# Fitting a helical minibinder to a leucine-rich repeat surface

The binder covers a surface of side-by-side strands edged by loops, where aromatic and aliphatic side chains lie among polar and charged ones. This surface belongs to our target, a putative leucine-rich repeat receptor-like protein kinase from fabids.

Target sequence: MDNWKNMPPSWSGSDPCYEGWEGIKCTNSRVTSIALASMGLTGHLSGDIASLSELNTLILVGCGFNGPIPDDIGYLQELRYLSLNSNGFIGKIPPSIGNLSKLYWLDLADNQLNGPIPVSSGNTPGLDMLHQTKHFHFGKNKLSGHIPPQLFSSEMSLIHV

Starting minibinder, 63 residues: MSEKKKKAKKEFQEEMDEMLKEFQEFFDELDSGSGNEEHMDFFMEQMSARYKASLAKFKKAVQ

Co-folded model of the target and the binder:
């Protein structure tokens, strides 16, 4: 598995592109899309996901993922669509998601996420930096505080809480 | 009907209602010329994933 790590323990084999793994799309033998729903997957989303540098789509919906969303997800510079809804993710929304300058869609709803929605400060990124993102879903979590007014910039964003 | 099954039905219905709202919002954006046509394949994949997850959860709860 040159450019991809299998996060769920149920997947077998070494090359998801060659092996034709369900839910995986590739371009030029590199993983560009992961879309999994209700696959019986469990475990943690590893920061090793960031090694998939060509990934533009990550949909992990209704699976058994627990643990934190890894900060390393912010290295996926090609990511346009991020949906982690309906899992058991805990902890804070990683501020590094604010570095995903191509992101159109962010759905983190229906998890156990806590803390505030991160806003940039100094050298620390925040979701206010997501100028291309039109859809934010944060509902059904344990988040604290208000929706930051910085998310209501001149962009016509749809924010679901 | 048990309280567990009643809760599962309510949660499934709420998710279907939310998905309908999101379909309406996405199609309204198309009508307004917002330029979201390029996101259609993703949007359909996302809604399909949510439906599959919601249905599986409901089926498990009513067994």
């Amino acid at each position: 598995m040159d450019n991809w790590k299998n996060m769920p323990p149920s997947w077998s084999g070494s090359d998801p592109c060659y092996e034709g793994w369900e839910g995986i799309k590739c371009t030029n033998s590199r993983v560009t899309s992961i879309a999994l729903a209700s696959m019986g997957l469990t475990g943690h989303l590893s920061g090793d996901i960031a090694s998939l540098s060509e990934l533009n789509t990550l949909i992990l919906v209704g699976c058994g993922f627990n643990g934190p969303i890894p900060d390393d997800i912010g290295y996926l510079q090609e990511l346009r669509y991020l949906s982690l809804n309906s899992n058991g993710f805990i902890g804070k929304i990683p501020p590094s998601i604010g570095n995903l300058s191509k992101l159109y869609w962010l759905d983190l709803a229906d998890n156990q996420l806590n803390g505030p929605i991160p806003v940039s400060s100094g050298n620390t990124p925040g979701l206010d930096m997501l100028h291309q993102t039109k859809h934010f879903h944060f509902g059904k979590n344990k988040l604290s505080g208000h929706i930051p007014p910085q998310l209501f910039s001149s962009e016509m964003s749809l924010i679901h809480v | 009907m048990s309280e567990k099954k009643k809760k599962a039905k309510k949660e499934f219905q709420e998710e279907m209602d939310e998905m309908l709202k999101e379909f309406q919002e996405f199609f309204d954006e198309l009508d307004s010329g917002s330029g979201n046509e390029e996101h259609m394949d993703f949007f359909m994949e996302q809604m399909s994933a949510r439906y599959k997850a919601s249905l599986a959860k409901f089926k498990k709860a009513v067994q």

Nothing here is measured: structures and outcomes alike are computational predictions.

Each round makes three mutations in the baseline, the best design so far. Target residues are always labelled as such, and all others belong to the binder.

## Round 1

Q: Do Phe26→Met, Glu38→Val and Ala53→Lys tend to improve or spoil binding?

A: They are predicted to spoil it badly. In the baseline, Phe26 on helix 1 grazes target Tyr104, while on helix 2 Glu38 forms a salt bridge with target Arg80 and Ala53 rests on target Val61. The variant cannot be placed reliably, so we can only infer a cost from removing the acid or crowding lysine against valine.

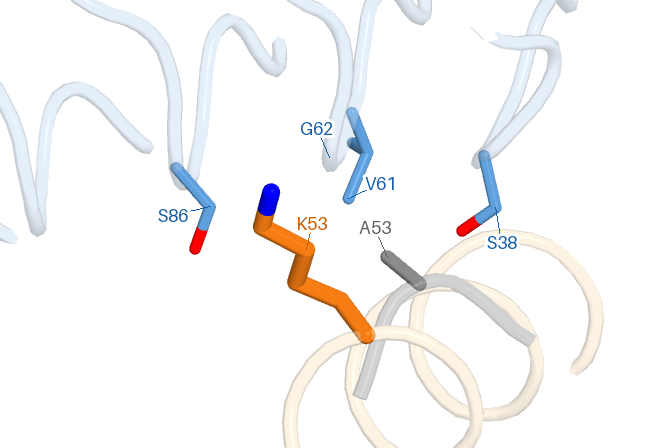
Ala53→Lys, with the old side chain gray, the new one orange, and target Ser38, Val61, Gly62 and Ser86 blue. Here and below, any dashes link polar atoms that lie close in one sampled model; the text counts only contacts that most of the models share.

## Round 2

Q: Would a variant with Lys21→Arg, Glu38→Arg and Glu45→Leu be preferred over the baseline?

A: No, the baseline is predicted to bind better. Arg38 puts positive charge beside target Arg80, probably turning attraction into repulsion. Leu45 keeps glutamate's packing against target Ala35 and Ile59, and Arg21 loses a marginal contact. Gln46 also loses its hydrogen bonds to the target.

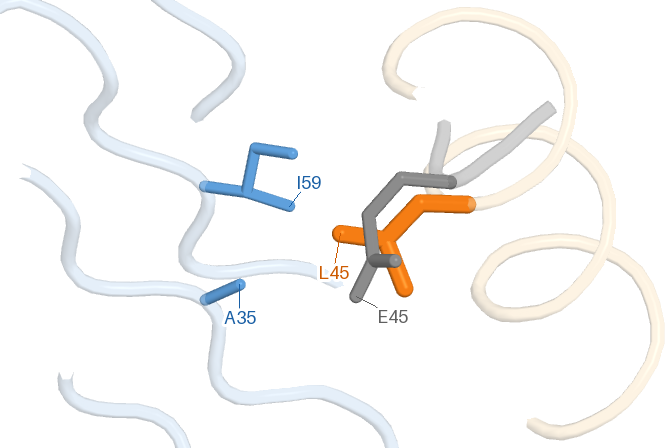
Glu45→Leu beside target Ala35 and Ile59.

## Round 3

Q: What is your best estimate: do His39→Val, Gln46→Met and Met47→Leu strengthen, weaken or preserve binding?

A: They weaken it greatly, by the computed estimate. Val39 loses histidine's hydrogen bond to target Tyr81. Met46 still lies against target Trp105 but lacks glutamine's hydrogen bonds to target Ser83, Asn85 and Asp107, and Leu47 leaves target Trp105. This stretch of helix 2 seems to need more than hydrophobicity.

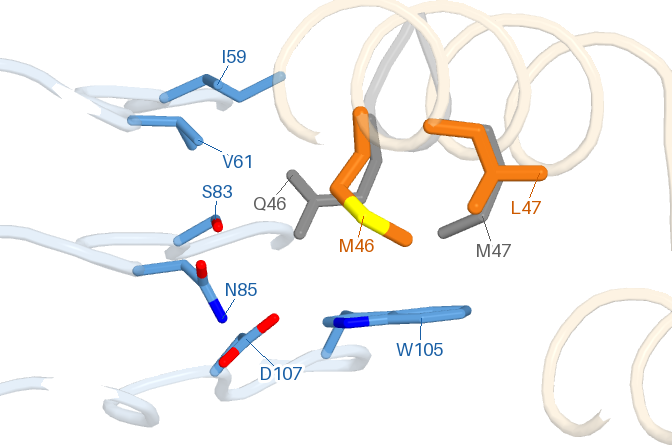
Gln46→Met and Met47→Leu near target Ser83, Asn85, Trp105 and Asp107.

## Round 4

Q: Can you tell me whether Glu22→Asp, Phe42→Tyr and Glu45→Ser improve or spoil binding?

A: They spoil predicted binding. The shorter Asp22 loses a hydrogen bond to target His137, and Ser45 hardly reaches target Ile59. Phe42 nestles among target Ile59, Tyr81 and Trp105. Tyr42 keeps only target Tyr81 of these, turning toward target Thr57 and hydrogen-bonding to target Asn56. Its hydroxyl may draw the ring out of a good hydrophobic seat.

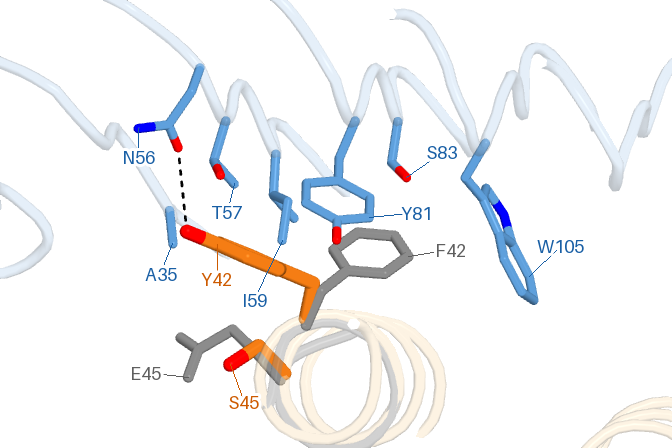
Phe42→Tyr and Glu45→Ser near target Asn56, Ile59, Tyr81 and Trp105.

## Round 5

Q: Would you prefer Glu29→Leu, Met47→Leu and Ala53→Leu to the baseline?

A: No, the baseline's predicted binding is far better. It has Glu29 hydrogen-bonded to target His135, Met47 against target Trp105 and Ala53 against target Val61. A leucine side chain cannot supply that bond, but without a dependable model of the complex the cause stays open.

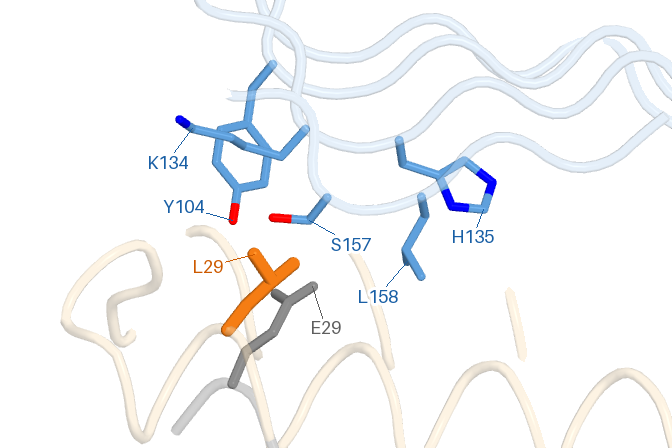
Glu29→Leu near target Tyr104, Lys134 and His135.

## Round 6

Q: Do you estimate that Glu22→His, His39→Met and Met47→Val strengthen, weaken or preserve binding?

A: They weaken it sharply, by this prediction. The original residues hydrogen-bond to target His137, hydrogen-bond to target Tyr81 and touch target Trp105, respectively. The variant finds no convincing placement, perhaps because both helices are disturbed at once.

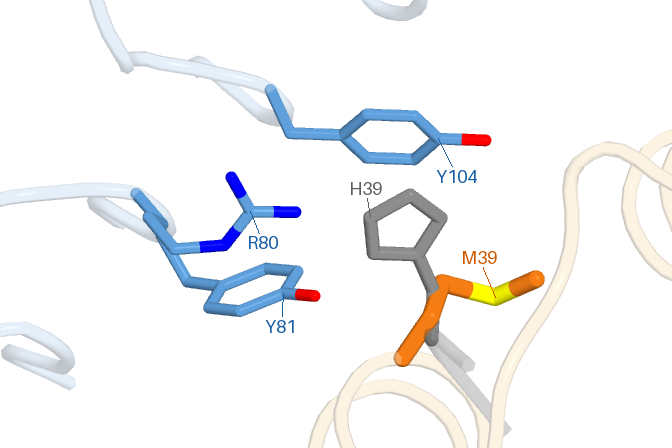
His39→Met near target Arg80, Tyr81 and Tyr104.

## Round 7

Q: Are Glu15→Gln, Glu29→Tyr and Lys52→Ser likely to improve binding or spoil it?

A: They are expected to spoil it severely. Glu15 only brushes target Lys140, as Lys52 does target Ala37 and Ser38. Suspicion therefore falls on replacing Glu29, the partner of target His135, although the variant's position is too uncertain to confirm this.

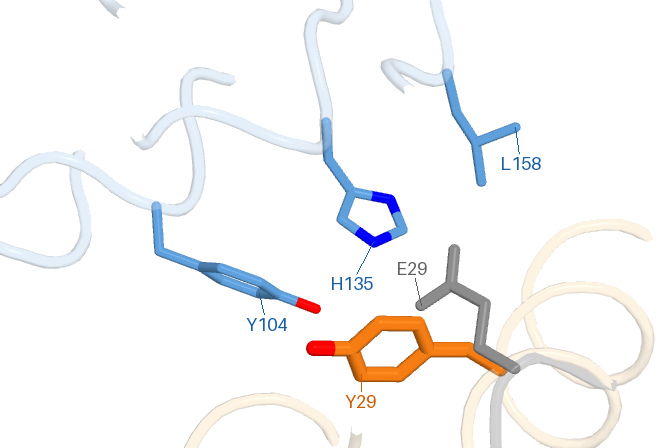
Glu29→Tyr, laid onto the baseline's pose, near target Tyr104, His135 and Leu158.

## Round 8

Q: Would Glu22→Leu, His39→Tyr and Gln46→Tyr be preferred for engaging the target?

A: Yes, this variant is predicted to bind better, and all three mutations enter the baseline. Tyr46 keeps the hydrogen bond to target Asp107, gives up those to target Ser83 and Asn85, and packs against target Ser83 and Trp105. Tyr39 trades target Tyr81 for a hydrogen bond to target His135 and lies against target Tyr104 and Trp105.

Elsewhere, Arg50 gains a salt bridge with target Asp107 and Glu38 a hydrogen bond to target Tyr81, while Met47 leaves target Trp105. Tyrosine's broad ring and polar tip plausibly suit this mixed surface, outweighing Leu22's lost bond to target His137, but no mutation is tested alone.

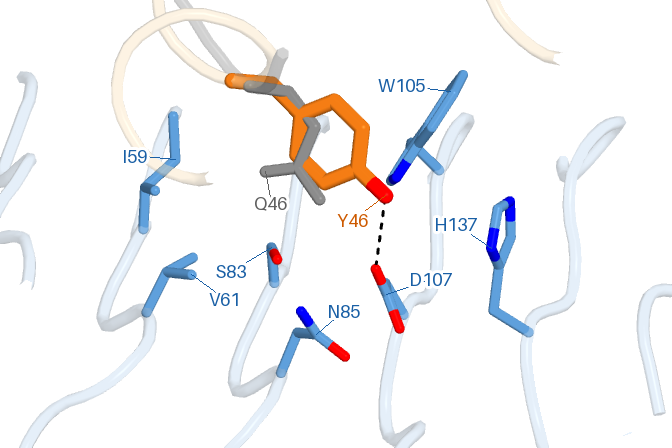
Gln46→Tyr near target Ser83, Asn85, Trp105 and Asp107.

## Round 9

Q: Should Lys21→Arg, Leu30→Val and Met44→Lys strengthen, weaken or preserve binding?

A: They preserve it, by the computed estimate, and the baseline stays. Lys21 only skims target His160, and none of the replacements holds a lasting contact. Glu45 loses its packing against target Ala35 and Ile59 at no evident cost.

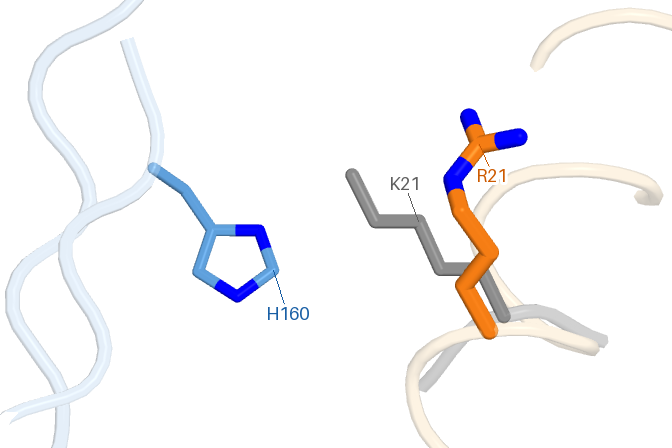
Lys21→Arg near target His160.

## Round 10

Q: Do Leu22→Tyr, Glu29→Gln and Phe43→Asn tend to help binding or spoil it?

A: They spoil predicted binding badly. Tyr22 gains packing and a hydrogen bond at target His137. However, Gln29 loses the bonds that Glu29 now makes to target Tyr104 and His135, and positions 43 and 39 both let go of target Trp105. These losses apparently outweigh the gain.

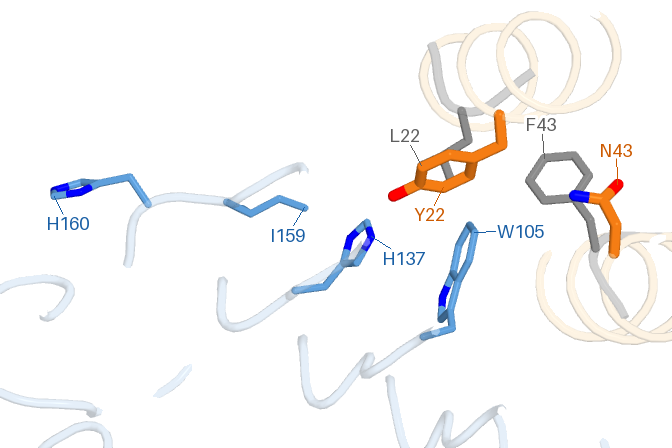
Leu22→Tyr and Phe43→Asn near target Trp105, His137 and His160.

## Round 11

Q: Would a design with Glu3→Pro, Lys4→Glu and Glu45→Leu be favored over the baseline?

A: No, neither is predicted to bind better. Positions 3 and 4 make no regular target contact before or after. Glu45 lies against target Ala35 and Ile59, whereas leucine merely grazes target Ser33 and Ile59, suggesting that this packing matters little.

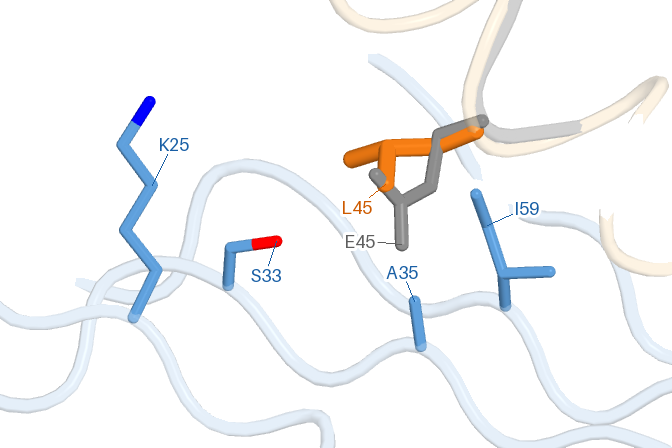
Glu45→Leu near target Lys25, Ser33, Ala35 and Ile59.

## Round 12

Q: What is your estimate for Glu29→Ser, Tyr39→Phe and Arg50→Ala: stronger, weaker or preserved binding?

A: Much weaker, by this prediction. The mutations remove the carboxylate and hydroxyl that bond to target His135, along with the charge paired with target Asp107. No trustworthy complex emerges, so blaming these polar losses remains an inference.

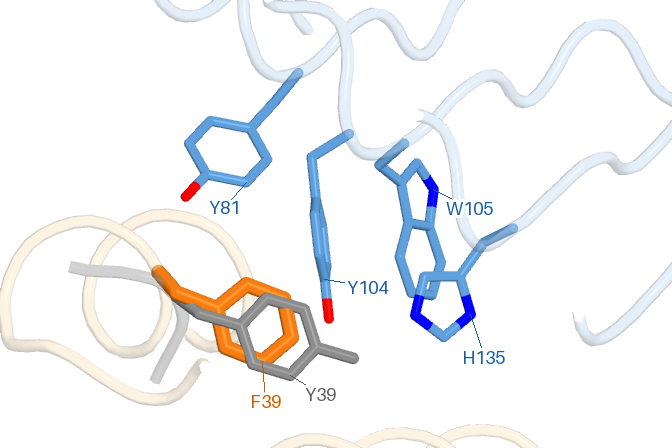
Tyr39→Phe near target Tyr81, Tyr104, Trp105 and His135.

## Round 13

Q: Could you say whether Glu25→Arg, Glu29→Thr and Lys52→Tyr improve or spoil binding?

A: They are predicted to spoil it. Arg25 stays against target Leu158 and exchanges a hydrogen bond to target His160 for bonds to target His135, Ser157 and the backbone of target Lys134. That seemingly fails to offset Thr29's lost bonds to target Tyr104 and His135. Position 52 remains marginal.

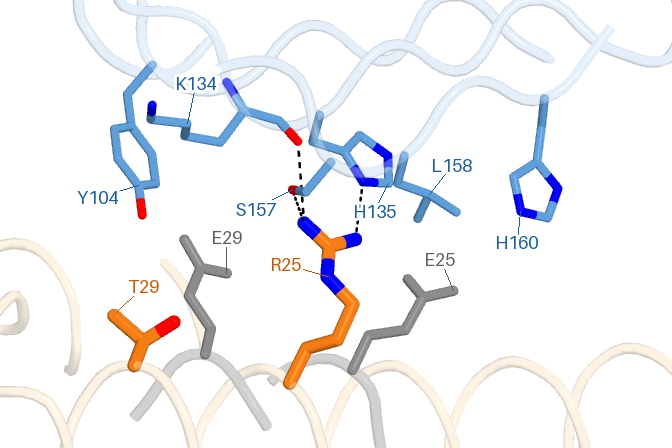
Glu25→Arg and Glu29→Thr near target Tyr104, Lys134, His135 and His160.

## Round 14

Q: Would you choose Ser2→Thr, Lys21→Ile and Glu45→Leu over the baseline?

A: No, predicted binding is about equal. Position 2 stays off the interface, Ile21 drops a faint contact with target His160, and Leu45 loosens the packing against target Ala35 and Ile59. Leucine's repeated tolerance here, with Arg21's in round 9, points to Glu38→Arg as round 2's likely problem, although that baseline differs.

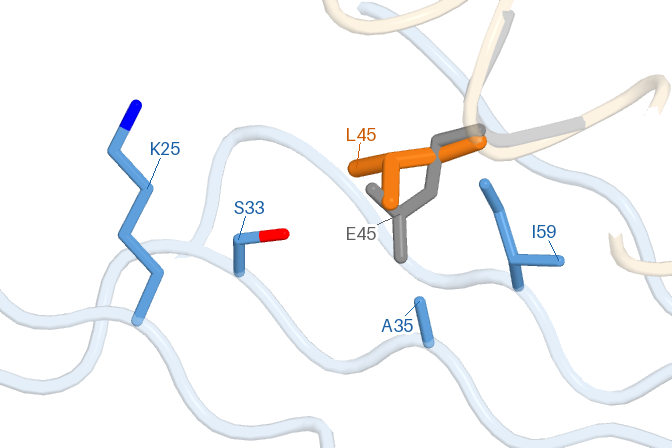
Glu45→Leu with target Lys25, Ser33, Ala35 and Ile59.

## Round 15

Q: By your estimate, do Leu22→Thr, Glu29→Trp and Phe42→Val strengthen, weaken or preserve binding?

A: They greatly weaken computed binding. Trp29 lies against target Tyr104 and Lys134 but makes neither of glutamate's hydrogen bonds. The small Val42 reaches target Thr57 and Tyr81 while losing target Ile59 and Trp105. Thr22's new contact with target Trp105 appears to be poor compensation.

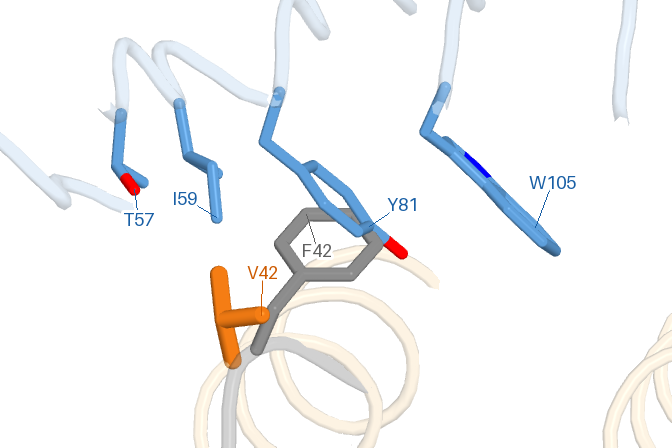
Phe42→Val near target Thr57, Ile59, Tyr81 and Trp105.

## Round 16

Q: Is binding improved or spoiled by Glu29→Leu, Phe42→Trp and Ala53→Ile?

A: It is badly spoiled in the prediction. Leucine cannot reproduce Glu29's hydrogen bonds, and the larger residues may overfill Phe42's seat by target Tyr81 and Ala53's by target Val61. With no reliable bound arrangement, crowding is only a hypothesis.

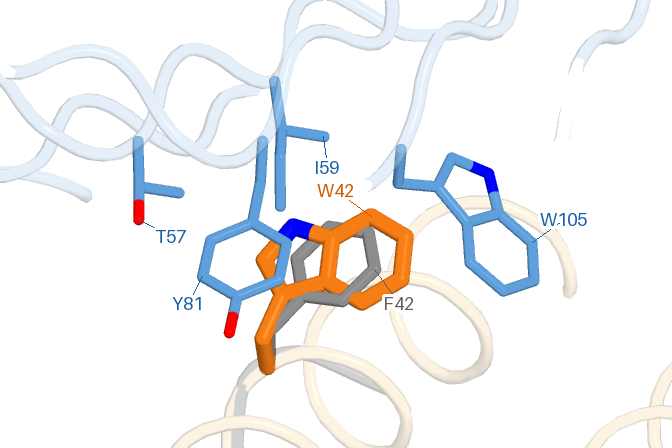
Phe42→Trp near target Thr57, Ile59, Tyr81 and Trp105.

## Round 17

Q: Would Leu30→Val, Ser34→Glu and Tyr39→Asp be preferred over the baseline?

A: No, neither is expected to bind better. Asp39 gives up target Trp105 and His135, but hydrogen-bonds to target Tyr81 and takes over Glu38's salt bridge with target Arg80. In the binder's loop, Glu34 replaces a glancing contact with a salt bridge to target Lys134. Val30 stays uninvolved. The new polar contacts may balance what tyrosine provides.

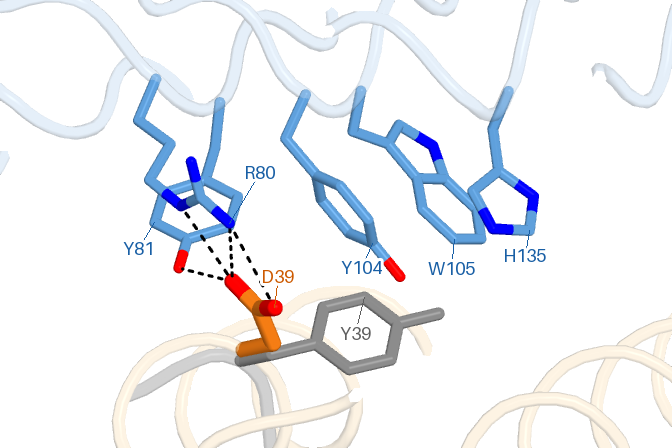
Tyr39→Asp near target Arg80, Tyr81, Tyr104, Trp105 and His135.

## Round 18

Q: Would you estimate that Glu29→Ser, Glu45→Ala and Arg50→Val strengthen, weaken or preserve binding?

A: They weaken it severely, by this computation. Ser29 loses hold of target Tyr104 and His135, Ala45 scarcely reaches target Ala35 and Ile59, and Val50 cannot pair with target Asp107. New salt bridges, from Glu15 to target Lys140 and from Lys57 to target Asp110, apparently cannot compensate.

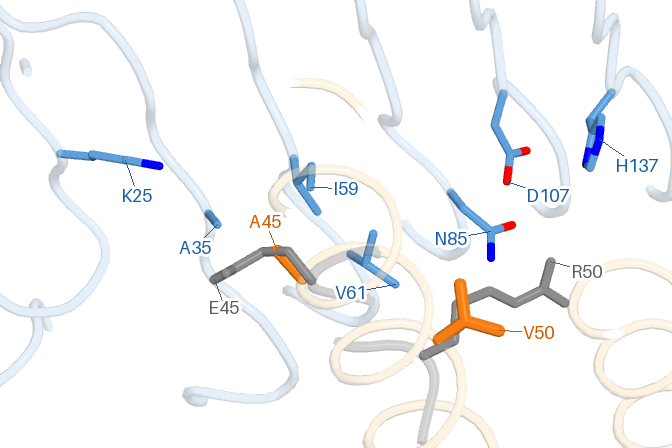
Arg50→Val and Glu45→Ala near target Ala35, Ile59, Asn85 and Asp107.

## Round 19

Q: Do Glu15→Asp, Met40→Ile and Ala56→Val tend to improve or spoil binding?

A: They are predicted to improve it, and all three are carried forward. Asp15 forms a salt bridge with target Lys140, where Glu15 has no stable contact. Val56 packs against target Ser38, which alanine only brushes, and position 40 stays off the interface. Leu22 also settles against target His137, Arg50 meets target Asn85, and Lys52 hydrogen-bonds to the backbone of target Ala37. The gain plausibly comes from securing the edges while keeping the center, though the credit cannot be divided.

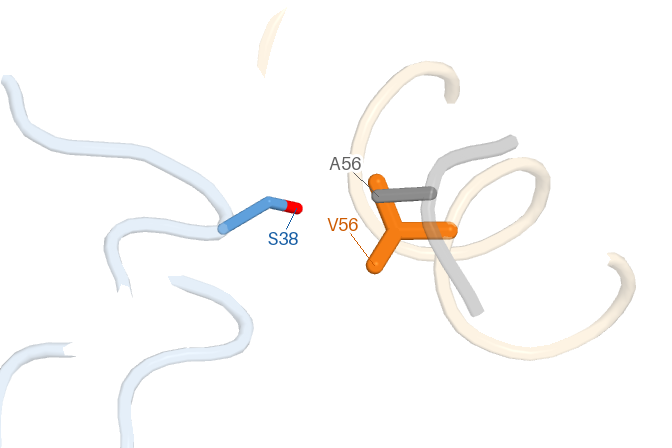
Ala56→Val beside target Ser38.

## What this target wants

The best design overall combines the mutations of rounds 8 and 19. It is predicted to bind better than the start, with a confidently modelled interface.

Final sequence: MSEKKKKAKKEFQEDMDEMLKLFQEFFDELDSGSGNEEYIDFFMEYMSARYKASLVKFKKAVQ

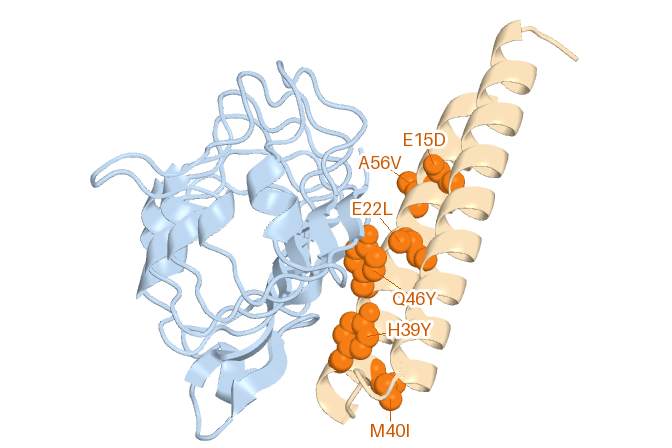
The final complex, with the target pale blue, the binder pale orange and side chains that differ from the start as orange spheres.

The predictions favor an aromatic center around target Trp105, made of Tyr39, Phe42, Phe43 and Tyr46. Variants with tyrosine, valine or tryptophan at 42 all fare worse, whereas position 39 also accepts aspartate, at least alongside Glu34.

Around that center they favor matched polar partners: Glu29 for target Tyr104 and His135, an acid such as Glu38 for target Arg80, and Tyr46 with Arg50 for target Asp107. At the edges, the favored design has Asp15 by target Lys140, Glu25 by target His160 and Val56 by target Ser38. Positions 21 and 45 tolerate some change.

The predictions argue against positive charge beside target Arg80, bulk at 53, and removing Arg50 or Glu29. Every variant lacking Glu29 fares worse, which makes it the most consistent warning, though each carries other mutations too.